# Designing a minibinder against a Cellulomonas sulfate transporter

The target is a sulfate transporter from Cellulomonas bogoriensis, possibly just one domain of it. The site is a mostly helical surface mixing hydrophobic side chains with serines and a few acidic residues.

Target sequence: MEEPGAVHLVLAGEIDLAVHDDLTSALEDAARSGRTVDVECSQVTFMDSSGLSALMWLSNVAAEPPVLRGAPQHLRDLLALTGSADAFTLP

Starting binder, 72 residues: PRRNSRLYFERIKQMYQALKKIFLNLVEKGKIPEEAADELLEIFEEAEESDEYDEEALNYLYEEIDYYIRKR

In silico complex, binder last:
Amino acid sequence: MEEPGAVHLVLAGEIDLAVHDDLTSALEDAARSGRTVDVECSQVTFMDSSGLSALMWLSNVAAEPPVLRGAPQHLRDLLALTGSADAFTLP
Amino acid sequence: PRRNSRLYFERIKQMYQALKKIFLNLVEKGKIPEEAADELLEIFEEAEESDEYDEEALNYLYEEIDYYIRKR
């Protein structure tokens, strides 16, 4: 099954070590597509450094900066605090 | 099964590198006290010098860095 132009992923809830294996597996699969990775974030309620590091890992291996759609204020604040926003496209 | 391959070991190393970038940005912004920053940096550097990337130490780094992110 082929994606029409981007791989779309949805993150929801608390993104931390409890979900780390599932998260990294999904991001790895998305990165291997060679397409832009589009991550819907509007239902993310919390993210720690492990979650952010996984997204940073994606930004390092993906062909283009991943898109973080609907990033809630707490996630935008985390990206600004850590200097990580430049790794992503934040529409 | 995919998680027990050479790719898994490369991922651990790449997670250290990603976290180190986050860490260095926090240090540059003055978010981590100098003594704590020196201690954490030694952990990153020891992993790099030995080329041994320990997942337990990585989890420790996550916890320590999260403390300073929240203490901001």

All structures and binding effects here are a model's predictions, and none has been measured. Each mutant carries edits to the binder and is compared with the baseline, the best design so far.

## Helix 3 and the serine patch

What happens with R11G and Y62Q? The binder's Arg11 touches the target's Thr24 and forms a salt bridge with Glu28, while Tyr62 lies against the target's Leu17, Ser49, Ser50 and Ser53. The calculation strongly disfavors this mutant. Gly11 only grazes the target's Trp57, and Gln62 keeps just Ser50. Losing either the bridge or the ring could explain it.

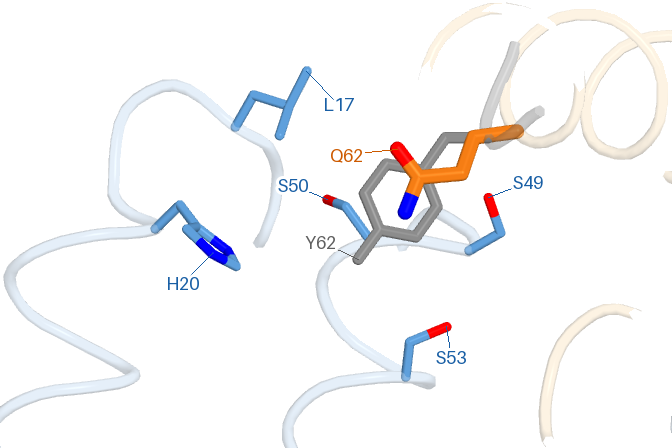
Y62Q near Leu17, Ser49 and Ser50, with the old side chain gray, the new one orange and target residues blue. Each close-up shows one of several predicted models, with close polar atoms joined by dashes; a bond that most other predictions lack is treated as absent in the text.

How about Y62M with K31F, which replaces a loop lysine touching the target's Leu81? The pair underperforms in silico. Phe31 still meets Leu81. Met62 reaches the target's His20 and Ser50 and keeps a backbone hydrogen bond to Ser49, but loses Leu17 and Ser53. A flexible chain probably covers this patch less well than a ring.

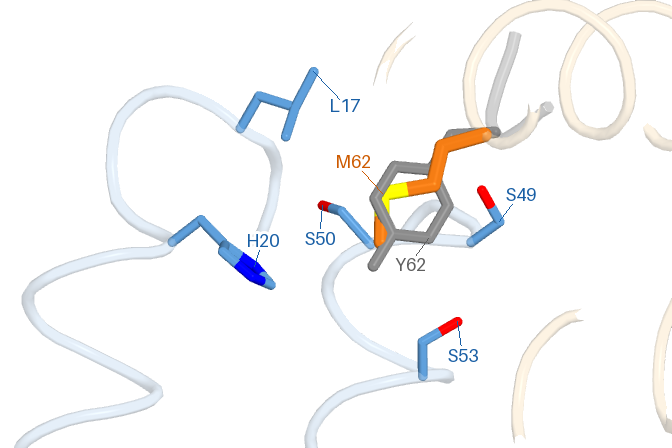
Y62M beside the target's Leu17, His20 and Ser50.

## Helix 1 and its neighbors

What do N25E and K29A do? Asn25 hydrogen-bonds to the backbone of the target's Thr82, and Lys29 brushes Ala80, Leu81 and Gly83. By the model, binding is far less likely, and no reliable arrangement emerges. Glutamate cannot donate a hydrogen bond as asparagine can, which may matter.

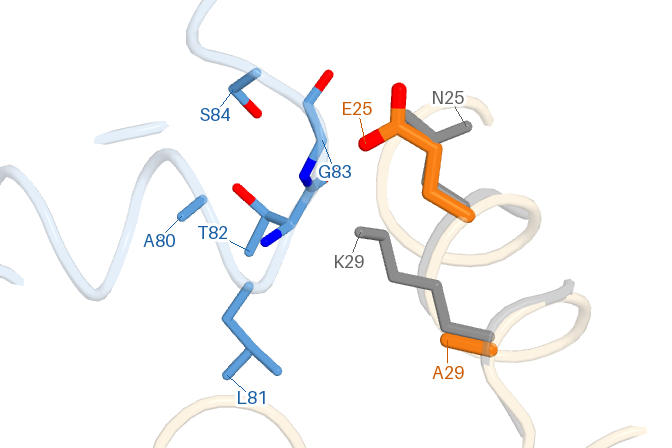
N25E and K29A laid onto the baseline's pose, near the target's Leu81 and Thr82.

And N25H with K21D, replacing that same asparagine and a lysine resting on the target's Met56? This mutant falls far behind in silico and cannot be placed with confidence. Histidine may not reproduce asparagine's geometry, and aspartate lacks lysine's long hydrocarbon stem.

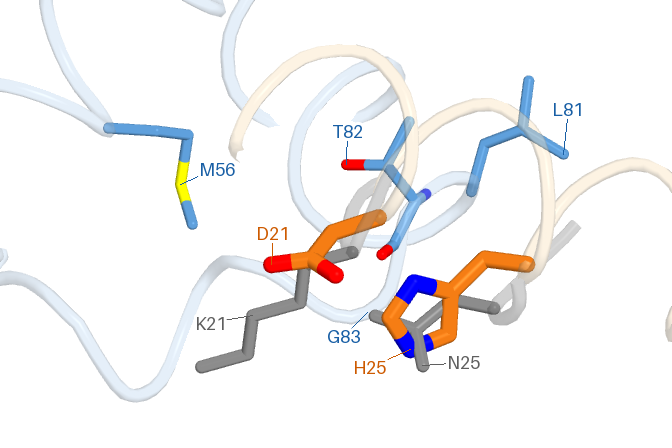
N25H and K21D near the target's Met56 and Thr82.

How do L7A and L26Q fare? Leu7 touches the target's Glu28, and Leu26 sits against Leu81 and Thr82. The calculation heavily disfavors them, leaving the binder's position uncertain. Putting a polar amide against the hydrophobic Leu81 is one plausible cost.

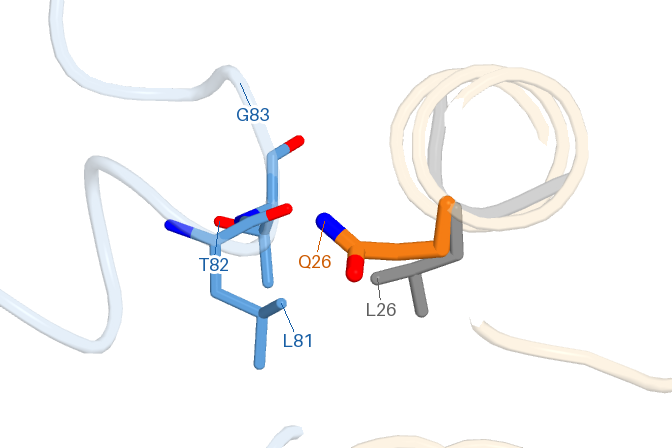
L26Q laid onto the baseline's pose, by the target's Leu81 and Thr82.

What about R11Q with D66E? Arg11 pairs with the target's Glu28, and Asp66, on helix 3, hydrogen-bonds to Ser49's side chain and backbone despite the like-charged Asp48 nearby. Modelled binding becomes much less likely, with no convincing complex. Glutamine cannot form the salt bridge, and glutamate may be too long for the serine.

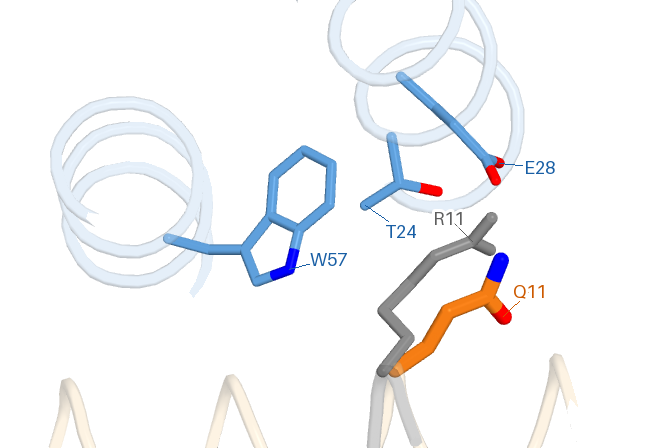
R11Q laid onto the baseline's pose, near the target's Thr24, Glu28 and Trp57.

What comes of L7E and R72Y? Leu7 touches the target's Glu28, while the terminal Arg72 has no lasting partner. The calculation is indifferent, and the starting design remains the baseline. Glu7 forms a salt bridge with the target's Arg32 but sits near the like-charged Glu28, effects that may cancel. Tyr72 stays unengaged.

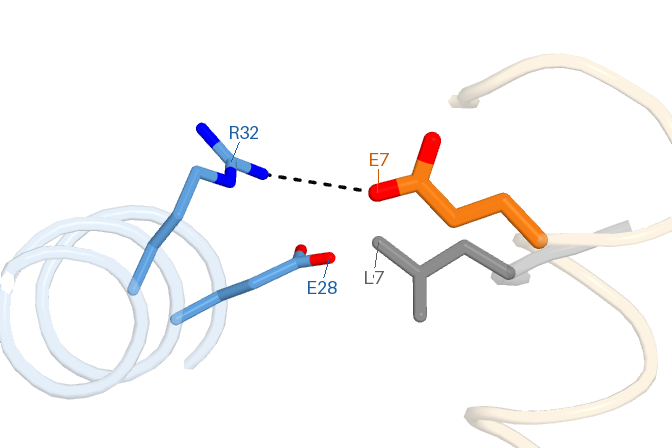
L7E with the target's Glu28 and Arg32.

What if L26Y comes with R2N? Leu26 contacts the target's Leu81 and Thr82, and Arg2 touches nothing consistently. The mutant badly underperforms in silico, with no dependable placement. Position 26 is the likelier cause, since tyrosine is both bulkier and more polar than leucine.

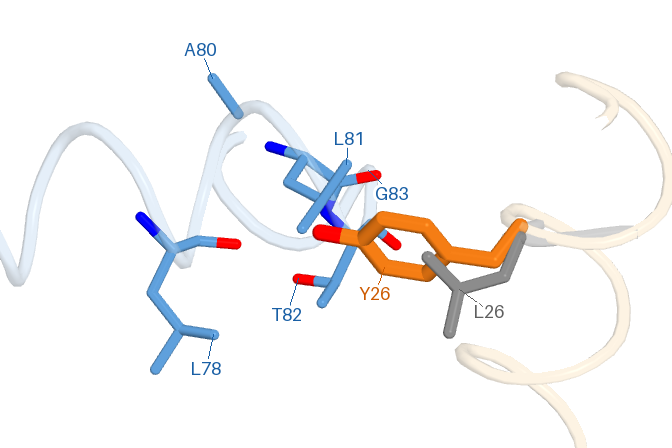
L26Y laid onto the baseline's pose, near the target's Leu78, Leu81 and Thr82.

## The center of the site

What follows from M15I and L19T? Met15 lies on the target's Ser53, Ala54 and Trp57, and Leu19 only skims Ser49 and Ser53. The calculation favors this mutant, and both edits enter the baseline. Ile15 keeps Trp57, and Thr19 hydrogen-bonds to Ser53. Elsewhere, the binder's Tyr62 gains a hydrogen bond to His20, and its Ile65 meets Ser49. Pairing hydroxyls plausibly helps, though neither edit is tested alone.

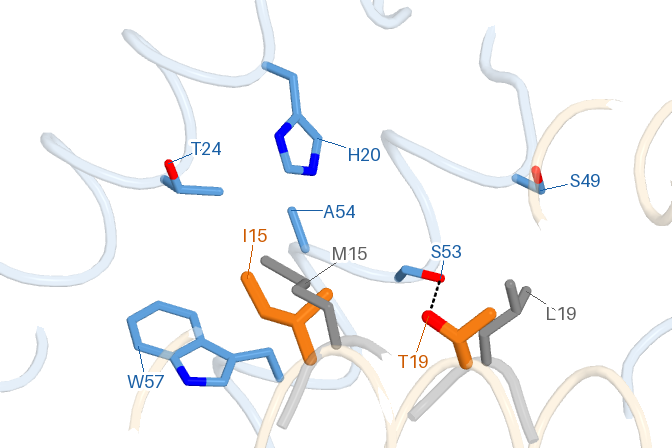
M15I and L19T near the target's Ser53, Ala54 and Trp57.

## The Leu81 and Ser49 patches

How does the target take L26K and I69R? Leu26 faces the target's Leu81, and Ile69 touches Leu78 and Leu81. By the model, the mutant is much less likely to bind, and its position is unresolved. Both edits push charge into a hydrophobic patch, probably at the cost of shedding water.

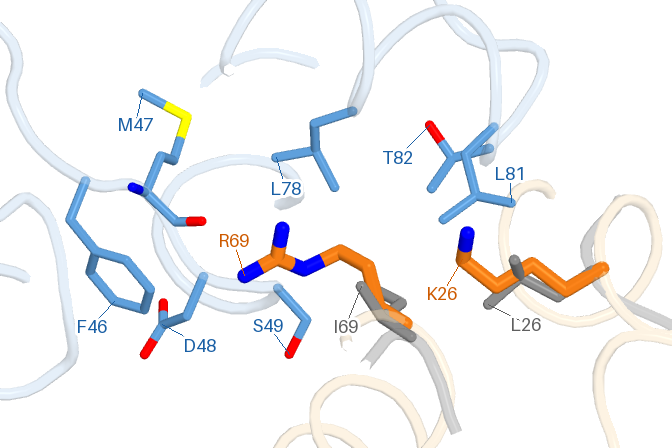
I69R and L26K laid onto the baseline's pose, near the target's Leu78 and Leu81.

What about N25R and D66P? Asn25 hydrogen-bonds to the target's Thr82, and Asp66 to Ser49. The pair is strongly disfavored by the calculation, which yields no trustworthy complex. Arginine may overshoot asparagine's partner, while proline removes the carboxylate and could distort helix 3.

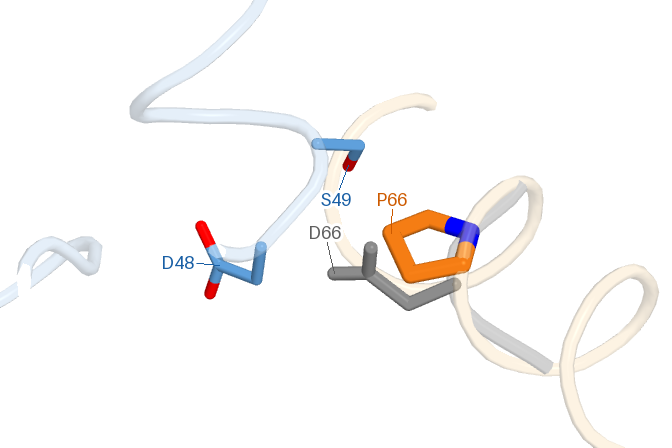
D66P laid onto the baseline's pose, beside the target's Asp48 and Ser49.

What changes with I22F and D66E? Ile22 nestles among the target's Leu52, Ser53, Met56 and Thr82, and Asp66 grips Ser49. In silico, the mutant underperforms by a wide margin. Phe22 gains Ser49 but loses Met56 and Thr82. Glu66 keeps only the backbone hydrogen bond to Ser49, and the binder's Tyr62 and Ile65 no longer rest against that serine. The larger side chains may crowd this area.

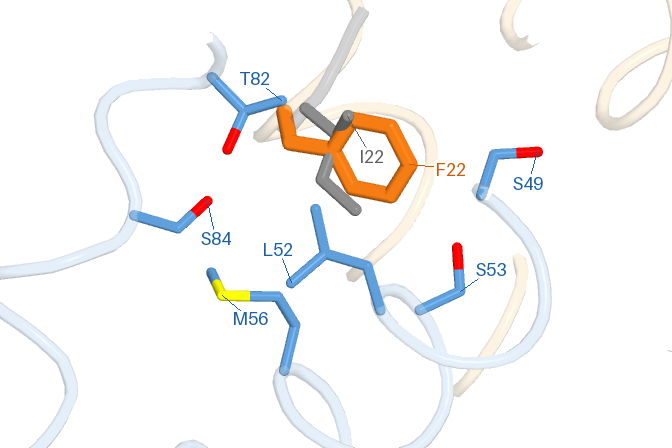
I22F among the target's Ser49, Leu52, Met56 and Thr82.

What if the tyrosine moves, through Y62S and D66Y? Tyr62 covers the target's Leu17 and nearby serines, and Asp66 bonds to Ser49. Binding is far less likely by the model, which settles on no clear arrangement. Serine probably leaves the patch uncovered, and a ring may not fit where aspartate sits.

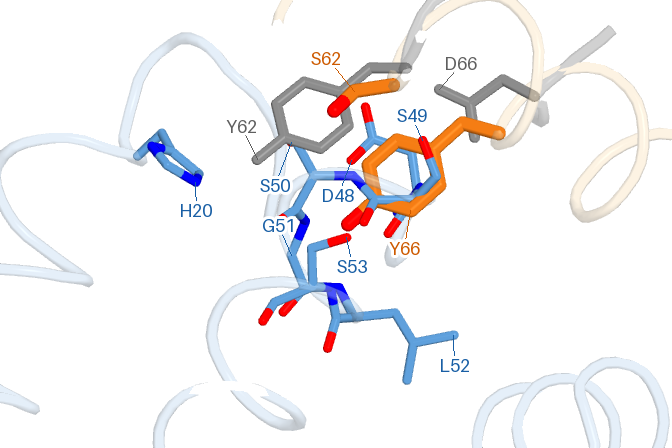
Y62S and D66Y laid onto the baseline's pose, near the target's His20, Asp48 and Ser49.

## Around Met56, Trp57 and Leu17

How do A18M and N25L perform? Ala18 touches the target's Met56 and Trp57, and Asn25 bonds to Thr82. The calculation disfavors them sharply. Met18 keeps alanine's partners, while Leu25 touches Thr82 without the hydrogen bond. That loss is the likelier cost, as every mutant replacing Asn25 has fared poorly.

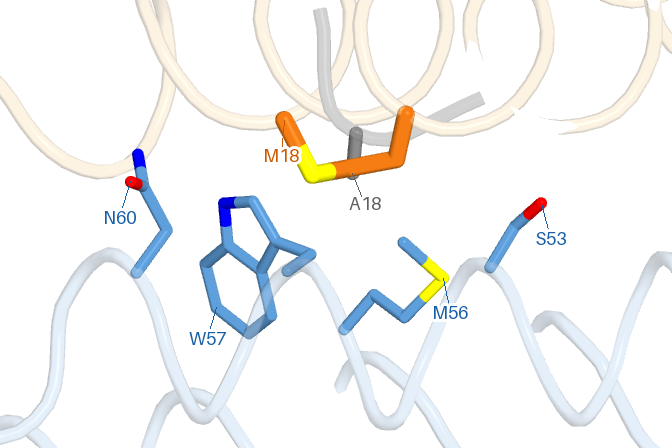
A18M near the target's Met56, Trp57 and Asn60.

And A18M with Y62F? Ala18 again starts against the target's Met56 and Trp57, while Tyr62 covers the serine patch and hydrogen-bonds to His20. This mutant outperforms in silico and becomes the baseline. Met18 now also reaches the target's Asn60, though the binder's Ile22 loses Met56. Phe62 keeps the ring's contacts and touches His20, so the hydroxyl seems dispensable. Either edit could supply the gain, but the result adds to the suspicion on N25L in the previous mutant.

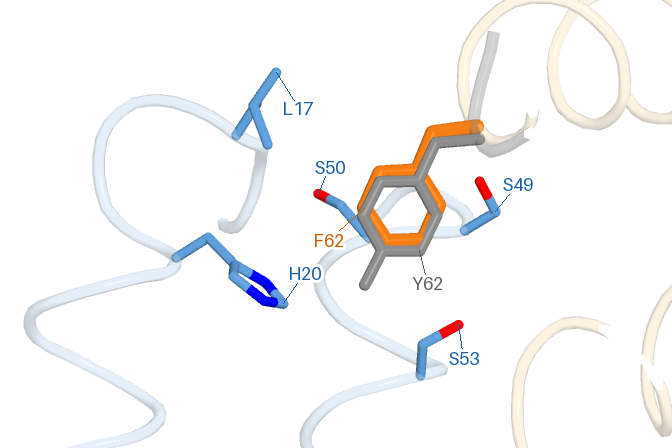
Y62F with the target's Leu17, His20, Ser49, Ser50 and Ser53.

## The binder's ends

What do L7A and R72Q bring? Leu7 now only brushes the target's Glu28 and Arg32, and Arg72 has no regular partner. By the model, this mutant is more likely to bind, and both edits are kept. Ala7 sits clear of the target, Gln72 rests on Leu81, and the binder's Lys29 trades its side-on contact with Leu81 for a hydrogen bond to Ala80's backbone. These small shifts may help, without fully explaining the gain. They also leave L26Q the likelier problem in the earlier L7A mutant.

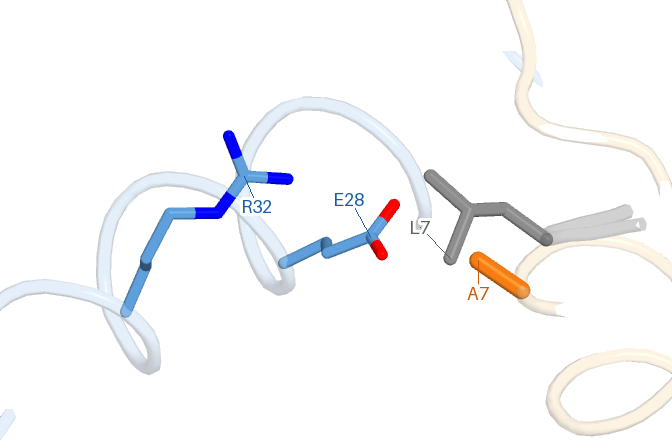
L7A near the target's Glu28 and Arg32.

## What the target wants

The best design carries L7A, M15I, A18M, L19T, Y62F and R72Q. It far outperforms the start in silico, with a confidently predicted interface.

Final sequence: PRRNSRAYFERIKQIYQMTKKIFLNLVEKGKIPEEAADELLEIFEEAEESDEYDEEALNYLFEEIDYYIRKQ

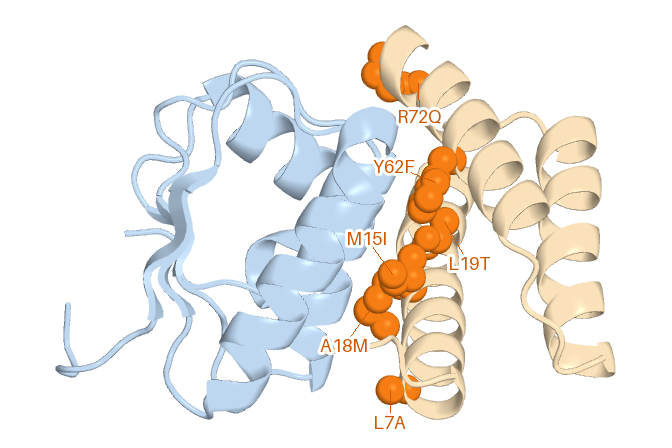
The final complex, with the target pale blue, the binder pale orange and side chains that differ from the start as orange spheres.

Because edits come in pairs, preferences at single positions are inferences. The predictions favor hydrophobic side chains at the binder's positions 15 and 18 against the target's Trp57, isoleucine at 22 against Leu52, and Leu26 and Ile69 against Leu81. Position 62 appears to need an aromatic ring over the target's Leu17 and serines.

They also favor well-placed polar partners: the binder's Arg11 for the target's Glu28, Thr19 for Ser53, Asn25 for Thr82's backbone and Asp66 for Ser49. Positions 7 and 72 look more forgiving.

The calculations argue against charged or polar replacements at 26 and 69, bulky rings at 22 and 26, removing the ring at 62, and replacing Arg11, Asn25 or Asp66, even with similar residues.